# Mutating a minibinder against a PIN domain-containing protein

The target is a PIN domain-containing protein from a Deltaproteobacteria bacterium.

Target sequence: MNRFIPQRLFGRTVFVDTSPLILHFTGRSEACAEFFSLSEQEWLKGVTSVRVLDEFLFKVMVLEAAERYGYTGRVHEKLRKDPKKVKELSDVLHDALQFVKAAKVRVEEVSPKDLDELPRIMEQYGVFGNDGITVRLMERFNMKYLFSTDSDFDRVEWIVRINPLQPSASLSD

Starting binder sequence: MSSIEIIIKLLKEFAKYNSDFYDAVPAVGDKLSPEDKKLLLKLVPEAHDSGKDDIEELIEFLEKKLEKEKR

The two are predicted to dock like this:
Amino acid sequence: MNRFIPQRLFGRTVFVDTSPLILHFTGRSEACAEFFSLSEQEWLKGVTSVRVLDEFLFKVMVLEAAERYGYTGRVHEKLRKDPKKVKELSDVLHDALQFVKAAKVRVEEVSPKDLDELPRIMEQYGVFGNDGITVRLMERFNMKYLFSTDSDFDRVEWIVRINPLQPSASLSD
Amino acid sequence: MSSIEIIIKLLKEFAKYNSDFYDAVPAVGDKLSPEDKKLLLKLVPEAHDSGKDDIEELIEFLEKKLEKEKR
Repeated sequence: MNRFIPQRLFGRTVFVDTSPLILHFTGRSEACAEFFSLSEQEWLKGVTSVRVLDEFLFKVMVLEAAERYGYTGRVHEKLRKDPKKVKELSDVLHDALQFVKAAKVRVEEVSPKDLDELPRIMEQYGVFGNDGITVRLMERFNMKYLFSTDSDFDRVEWIVRINPLQPSASLSD
Repeated sequence: MSSIEIIIKLLKEFAKYNSDFYDAVPAVGDKLSPEDKKLLLKLVPEAHDSGKDDIEELIEFLEKKLEKEKR
């Protein structure tokens, strides 16, 4: 077994951000592949939110459209005008959703009450948008571990971030 | 034999050949019942939170828990 993922994550619940989902789906990270294999085998529990999943699916659609159709910019605007291509892209979203299910990553809902906390989170930590929602859900579920390439989360002292691009160097094992 | 006793026994057998904690947890967990695997995965984070980082330290941690349960 490769040892990109710290042993201290065994038995723990880890929040999964958009970046590791993209890195694994595009085949660009051995650390992400190991993480999702550990989650699939239930040596740890990967968790994300519907908001992160939505962002992941959108990015997968855009990346695939750029490759299939040769788009170099304004991909979102071009797709809005071309329903036939949108229909064709549904296959890659099916694949992306199947990956998340196969990895046994739990997808949590976001409630209006979670959104009511965003001004406090912005004031307290200086994060906003999807990052703010991630921090709120981690608070609500008492999660400490985050799998993400985004160093903005380092503003939140109680979050232990595992960076798939610097995996074992992030935590000693 | 209790769940913790079974886990300790399997960890000791694994440790004779490989002291790598990262390899031990899956190797031992695959030999356990679903309930005992769940217990192992609950106790591993507790050991790490107590500063225990290798198989021998995990075994010692579990032996202390077993002693408390027998009292």

Every structure and binding outcome here comes from computational prediction, not from measurement.

## G29Y

Gly29, in the binder's second helix, only grazes target Trp43. Here's what G29Y does to this binder: it sharply lowers predicted affinity. The variant cannot be placed reliably on the target, so the starting design remains the baseline, the best design so far. Glycine has no side chain, and there may be no room for a tyrosine ring here.

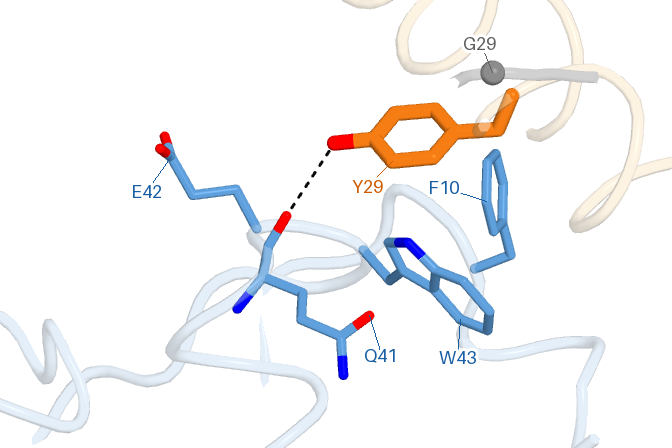
G29Y, with the old residue in gray, the new one in orange, and target Phe10, Gln41, Glu42 and Trp43 in blue. Here and below, any dashes link polar atoms that lie close in one sampled model; the text counts only contacts that most of the models share.

## D30N

Next along the helix, the binder's Asp30 rests against target Trp43. The predicted binding verdict on D30N: improved, making this the new baseline. Asn30 touches the same tryptophan, so the contacts alone do not explain the gain. A neutral amide may be easier than a charged carboxylate to shield from water beside an aromatic ring.

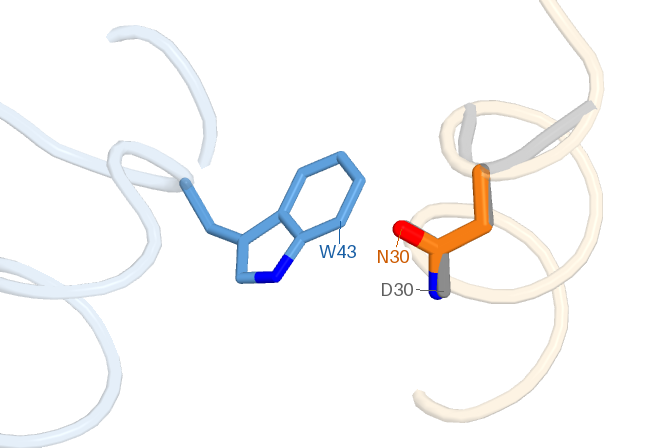
D30N beside target Trp43.

## L41F

Leu41, in the binder's third helix, packs against target Gly11 and Trp43. Think of L41F as a large downgrade to predicted binding. No dependable complex emerges, and leucine stays. Both side chains are hydrophobic, so the likely problem is shape: a rigid, flat ring may not fit where a smaller, branched chain does.

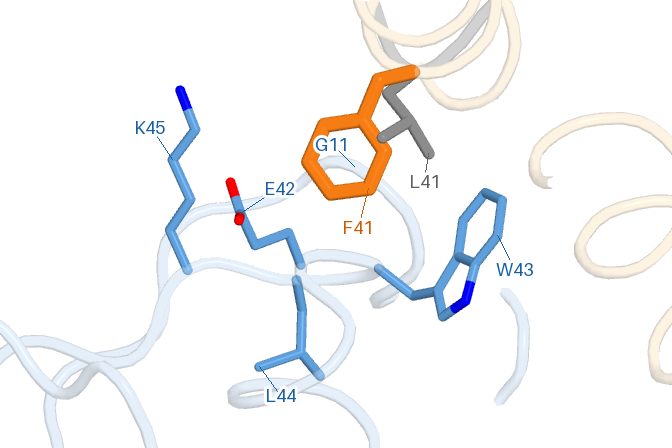
L41F with target Gly11, Glu42, Trp43, Leu44 and Lys45.

## D53E

Asp53 lies in a binder loop, where its backbone hydrogen-bonds to target Gln7. Modelled with the target, the D53E variant appears to bind far more weakly and is dropped. Glu53 keeps the charge but makes no lasting contact. Aspartate's shorter side chain may support a loop shape that presents the backbone to the target.

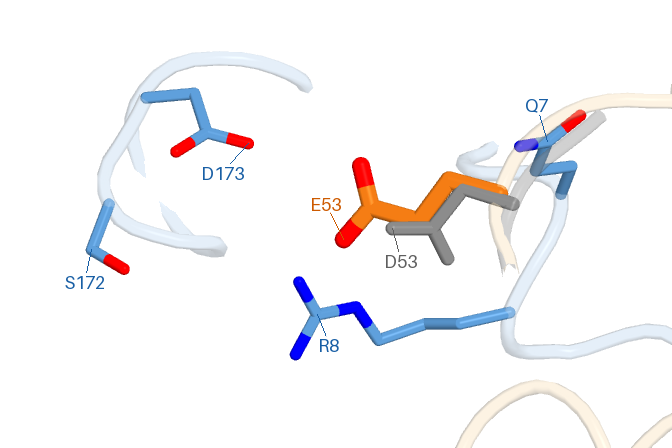
D53E with target Gln7, Arg8, Ser172 and Asp173.

## D49N

Asp49, in the binder's third helix, forms a salt bridge with target Arg12. D49N lowers predicted affinity, so the baseline holds. Asn49 still reaches the arginine, but through a hydrogen bond. Because the two side chains are nearly the same size, the lost charge is the probable cost.

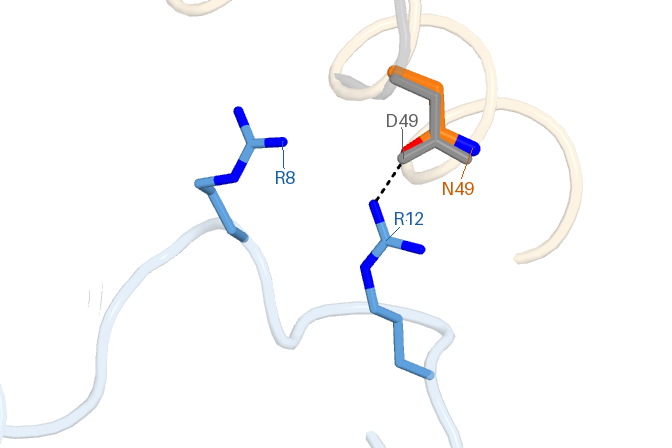
D49N near target Arg8 and Arg12.

## D20Y

The binder's loop residue Asp20 makes a salt bridge with target Arg3. The verdict on D20Y: computed binding worsens, and aspartate is kept. Tyr20 only brushes target Gln7, while target Arg3 also loses its packing with binder Tyr22 and its salt bridge with binder Asp23. Asp20 may therefore hold that arginine where its neighbours can reach it.

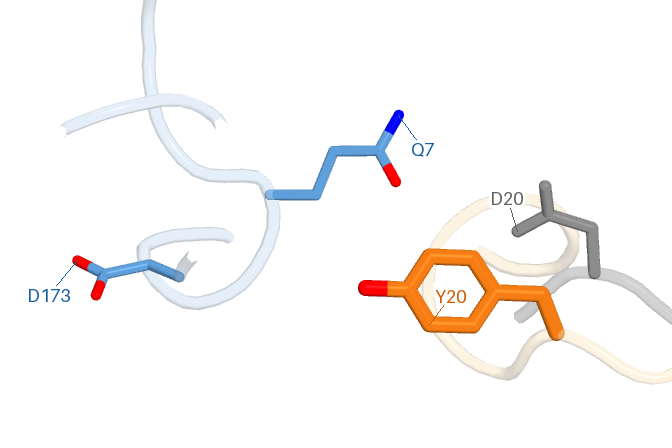
D20Y with target Gln7 and Asp173, the old binder overlaid on the new pose.

## D49E

This mutation lengthens binder Asp49, the partner of target Arg12, while preserving its charge. D49E amounts to a downgrade in predicted binding and is not kept. Glu49 packs against target Arg12 and forms salt bridges with both it and target Lys144, so the contacts do not account for the loss. Fixing a longer, more flexible side chain in place may cost more than the added contacts return.

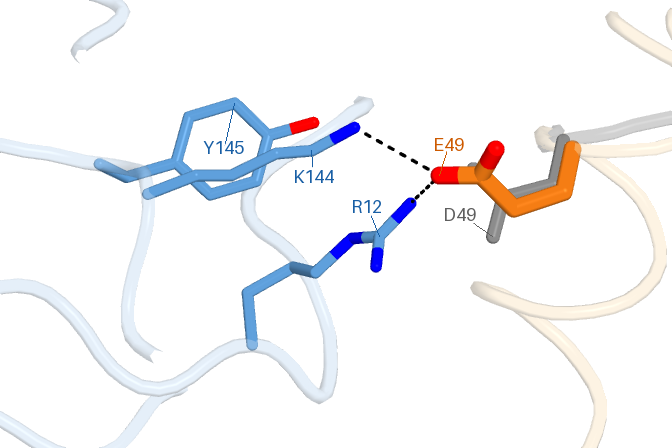
D49E with target Arg12, Lys144 and Tyr145.

## F21W/H48Q

Phe21, in the binder's second helix, leans on target Gln7, and His48, in its third, lies against target Gln7 and Arg8. In the modelled complex, F21W/H48Q looks like a weaker binder, leaving the baseline unchanged.

Trp21 retains the Gln7 contact. Gln48 packs against target Arg8 and hydrogen-bonds to the target's Arg12 and Gln7 backbone, while binder Tyr22 gains a backbone hydrogen bond to target Gln7. New hydrogen bonds often just replace bonds to water, which may be why they do not help. Neither mutation can be blamed alone.

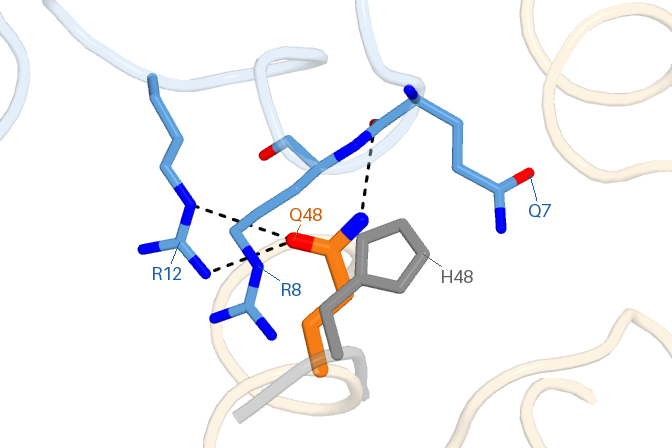
H48Q with target Gln7, Arg8 and Arg12.

## D49Q

Glutamine changes both the length and the charge of binder Asp49, opposite target Arg12. Here's what D49Q does: it greatly reduces predicted affinity, and Asp49 stays. Gln49 finds no stable partner on the target. Together with D49N and D49E, this suggests that the position needs both a negative charge and a short reach.

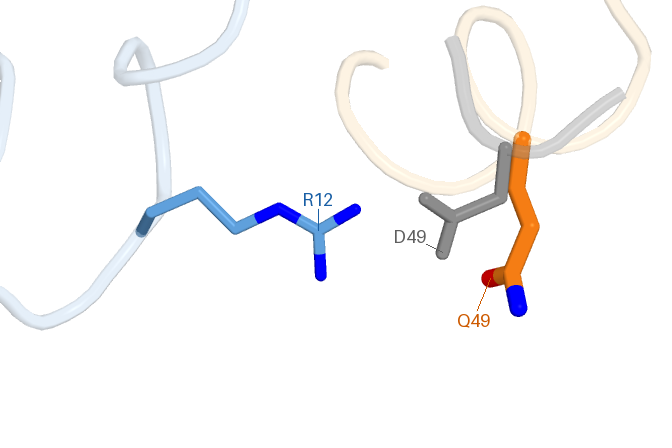
D49Q and target Arg12.

## N30I/P45Q

Binder Asn30 touches target Trp43. Pro45, in the binder's third helix, sits against target Gly11 and Arg12, and its backbone hydrogen-bonds to that arginine. The predicted binding verdict on N30I/P45Q: much worse, so neither mutation is kept. The model yields no trustworthy arrangement of the two chains. Glutamine might crowd the close approach at position 45, but isoleucine could also be responsible.

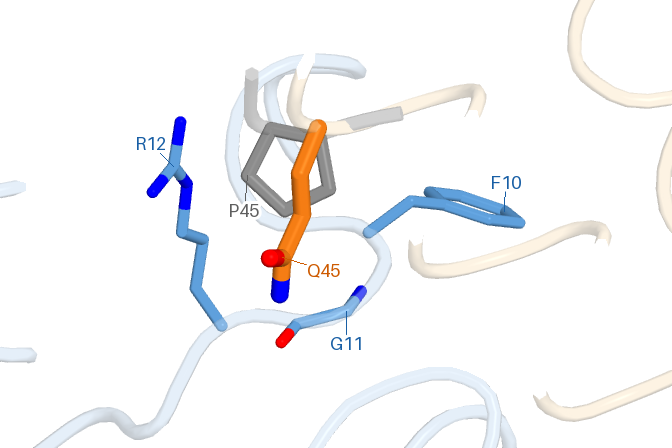
P45Q with target Phe10, Gly11 and Arg12.

## P45L

Here binder Pro45, facing target Gly11 and Arg12, changes alone. Think of P45L as a major downgrade to expected binding, which leaves the baseline in place. Leu45 still touches both residues, but its backbone hydrogen bond is gone.

Elsewhere, binder Asn30 leaves target Trp43, binder Phe21 gains target Phe10, and binder Tyr22 trades its hydrogen bond with target Glu34 for one with the backbone of target Gln7. These scattered changes suggest that the bulkier side chain shifts how the binder sits.

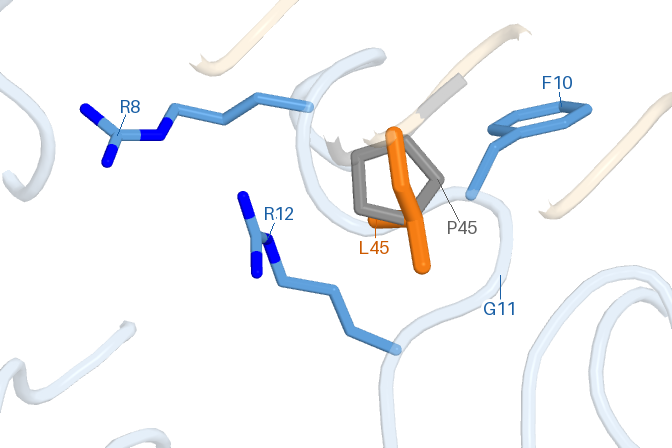
P45L with target Arg8, Phe10, Gly11 and Arg12.

## F21H/H48G

Binder Phe21 and His48 both contact target Gln7, and His48 also meets target Arg8. Modelled with the target, F21H/H48G seems a far weaker binder and is set aside. Its placement is too uncertain for contacts to be read. One ring becomes more polar and the other gives way to glycine, which tends to destabilize helices, so either mutation could contribute.

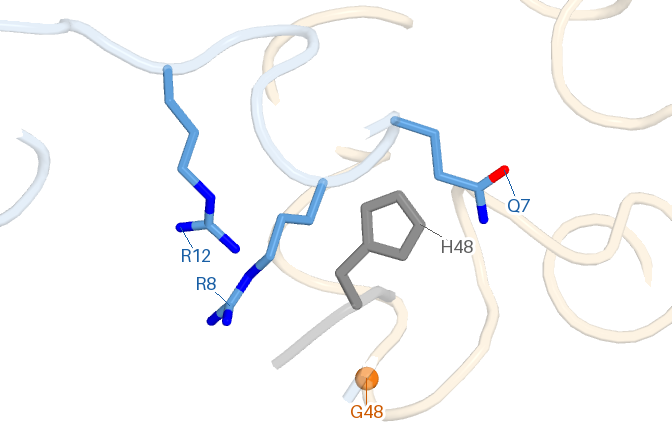
H48G with target Gln7, Arg8 and Arg12, the variant overlaid on the earlier design's pose.

## K37I/V44Q

In the binder's third helix, Lys37 lies along target Trp43 and hydrogen-bonds to the backbone of target Gln41, while Val44 just skims target Phe10. K37I/V44Q cuts predicted affinity steeply, and the baseline stands. No convincing bound structure results. Isoleucine's side chain cannot donate lysine's hydrogen bond, and glutamine brings a polar group near a hydrophobic ring, but their effects cannot be separated here.

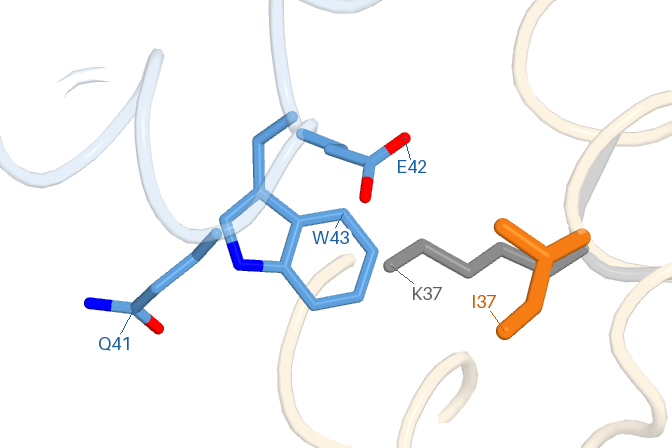
K37I with target Gln41, Glu42 and Trp43, the variant overlaid on the earlier design's pose.

## H48A

This mutation removes just the ring of binder His48, which rests on target Gln7 and Arg8. The verdict on H48A: predicted binding is far worse, so histidine stays. Ala48 keeps only the Arg8 contact. As with P45L, binder Phe21 picks up target Phe10, and binder Tyr22 switches from the target's Glu34 to its Gln7 backbone. A methyl group is probably too small to fill the space against Gln7.

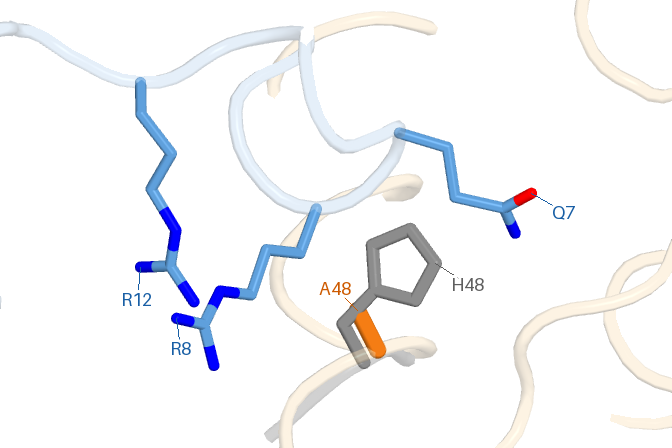
H48A with target Gln7, Arg8 and Arg12.

## N18S/P26F

Asn18, in a binder loop, has no persistent target contact, while Pro26, in the second helix, meets target Phe10 and Trp43. Think of N18S/P26F as an upgrade to predicted binding, and both mutations join the baseline.

Ser18 remains unengaged, but Phe26 keeps both aromatic partners and also reaches target Leu38. Fuller coverage of this hydrophobic patch is a plausible reason, as is removing a proline from a helix. Neither mutation is tested alone, so the credit stays with the pair.

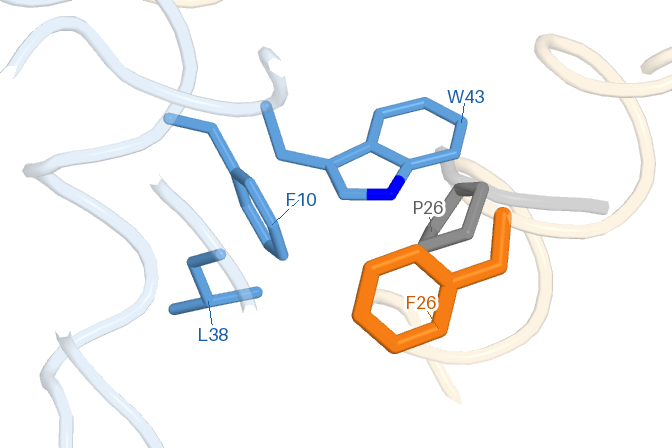
P26F with target Phe10, Leu38 and Trp43.

## P45A

Alanine now replaces binder Pro45, which sits against target Gly11 and Arg12. In the modelled complex, P45A appears to bind more strongly, and it becomes the baseline. Ala45 gives up Gly11 but keeps both the packing and the backbone hydrogen bond with Arg12, while binder Leu41 gains target Phe10. Alanine probably suits the helix better than proline while remaining small enough, unlike leucine, for a close approach.

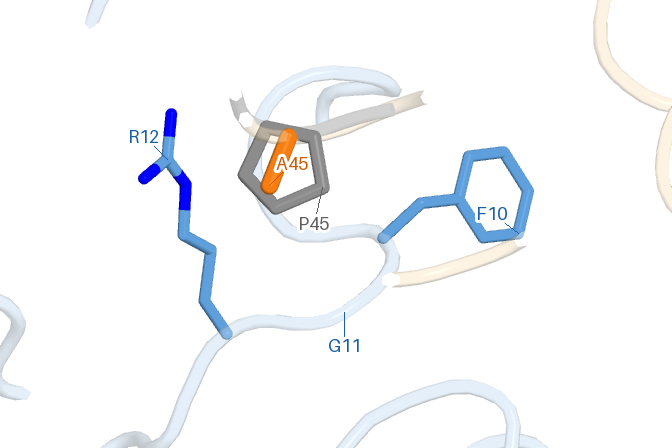
P45A with target Phe10, Gly11 and Arg12.

## K37Q

Binder Lys37 still spans target Trp43 and the backbone of target Gln41. Here's what K37Q does: it lowers expected affinity, so lysine is retained. Gln37 preserves the tryptophan contact but loses the hydrogen bond. Lysine likely serves twice over, laying its carbon chain on the ring while its charged tip reaches a backbone carbonyl.

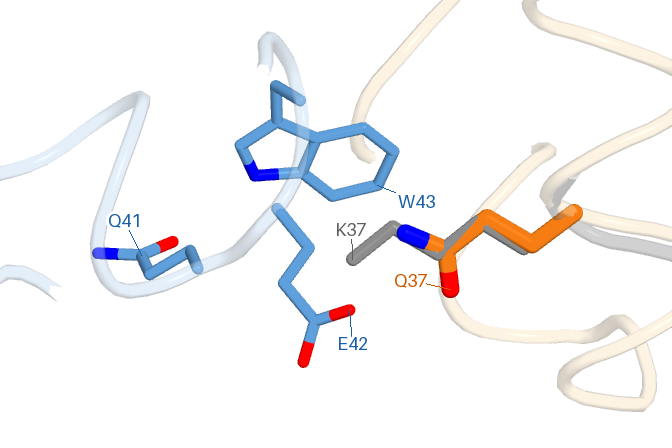
K37Q with target Gln41, Glu42 and Trp43.

## Y22F/H48Q

In the current baseline, binder Tyr22 packs against target Arg3, Gln7 and Phe10 and hydrogen-bonds to the target backbone at Ile5 and Gln7. Binder His48 touches target Gln7 and Arg8, with a hydrogen bond to the former. The predicted binding verdict on Y22F/H48Q: much worse, and the pair is discarded.

Phe22 keeps the packing but, lacking a hydroxyl, loses the hydrogen bonds. Gln48 retains only packing against target Gln7. The lost polar contacts probably matter, though each mutation's share is unknown.

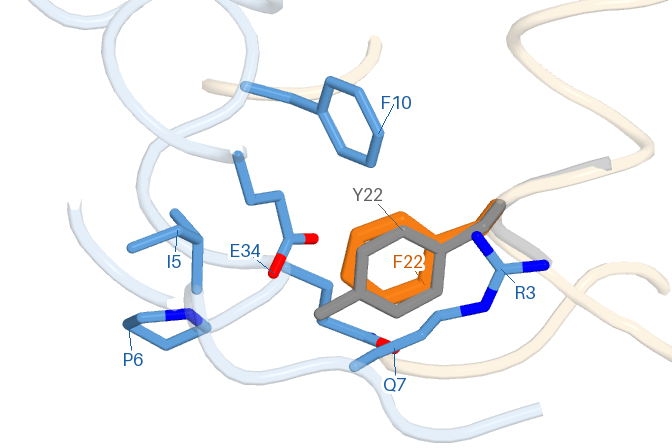
Y22F with target Arg3, Ile5, Pro6, Gln7, Phe10 and Glu34.

## The design with N18S/P26F/D30N/P45A

The best design overall carries N18S/P26F/D30N/P45A. It is predicted to bind far better than the start, and its interface is modelled with confidence.

Final binder sequence: MSSIEIIIKLLKEFAKYSSDFYDAVFAVGNKLSPEDKKLLLKLVAEAHDSGKDDIEELIEFLEKKLEKEKR

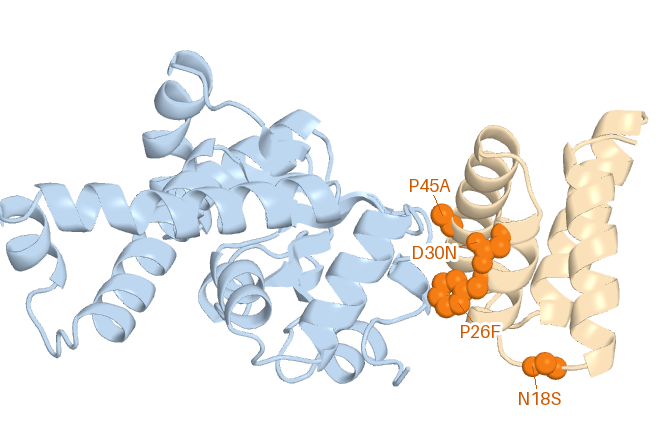
The final complex, with the target in pale blue, the binder in pale orange and the side chains that differ from the start as orange spheres.

## What this target wants from a binder

The predictions favor hydrophobic cover for the target's Phe10, Leu38 and Trp43, supplied by binder Phe21, Tyr22, Val25, Phe26 and Leu41. Beside that tryptophan, they prefer neutral asparagine to aspartate at binder position 30, and a lysine at 37 that reaches the backbone of target Gln41.

Around this patch, they favor closely fitted polar groups. Binder Asp20 and Asp23 pair with target Arg3, and the short, charged Asp49 pairs with target Arg12, which also meets the backbone of the binder's small Ala45. Target Gln7 is held by the binder's Tyr22 hydroxyl, His48 ring and Asp53 backbone.

On the binder, the predictions argue against bulky replacements at 29, 41 and 45, longer side chains at 49 and 53, loss of charge at 20, 37 and 49, and removal of the His48 ring.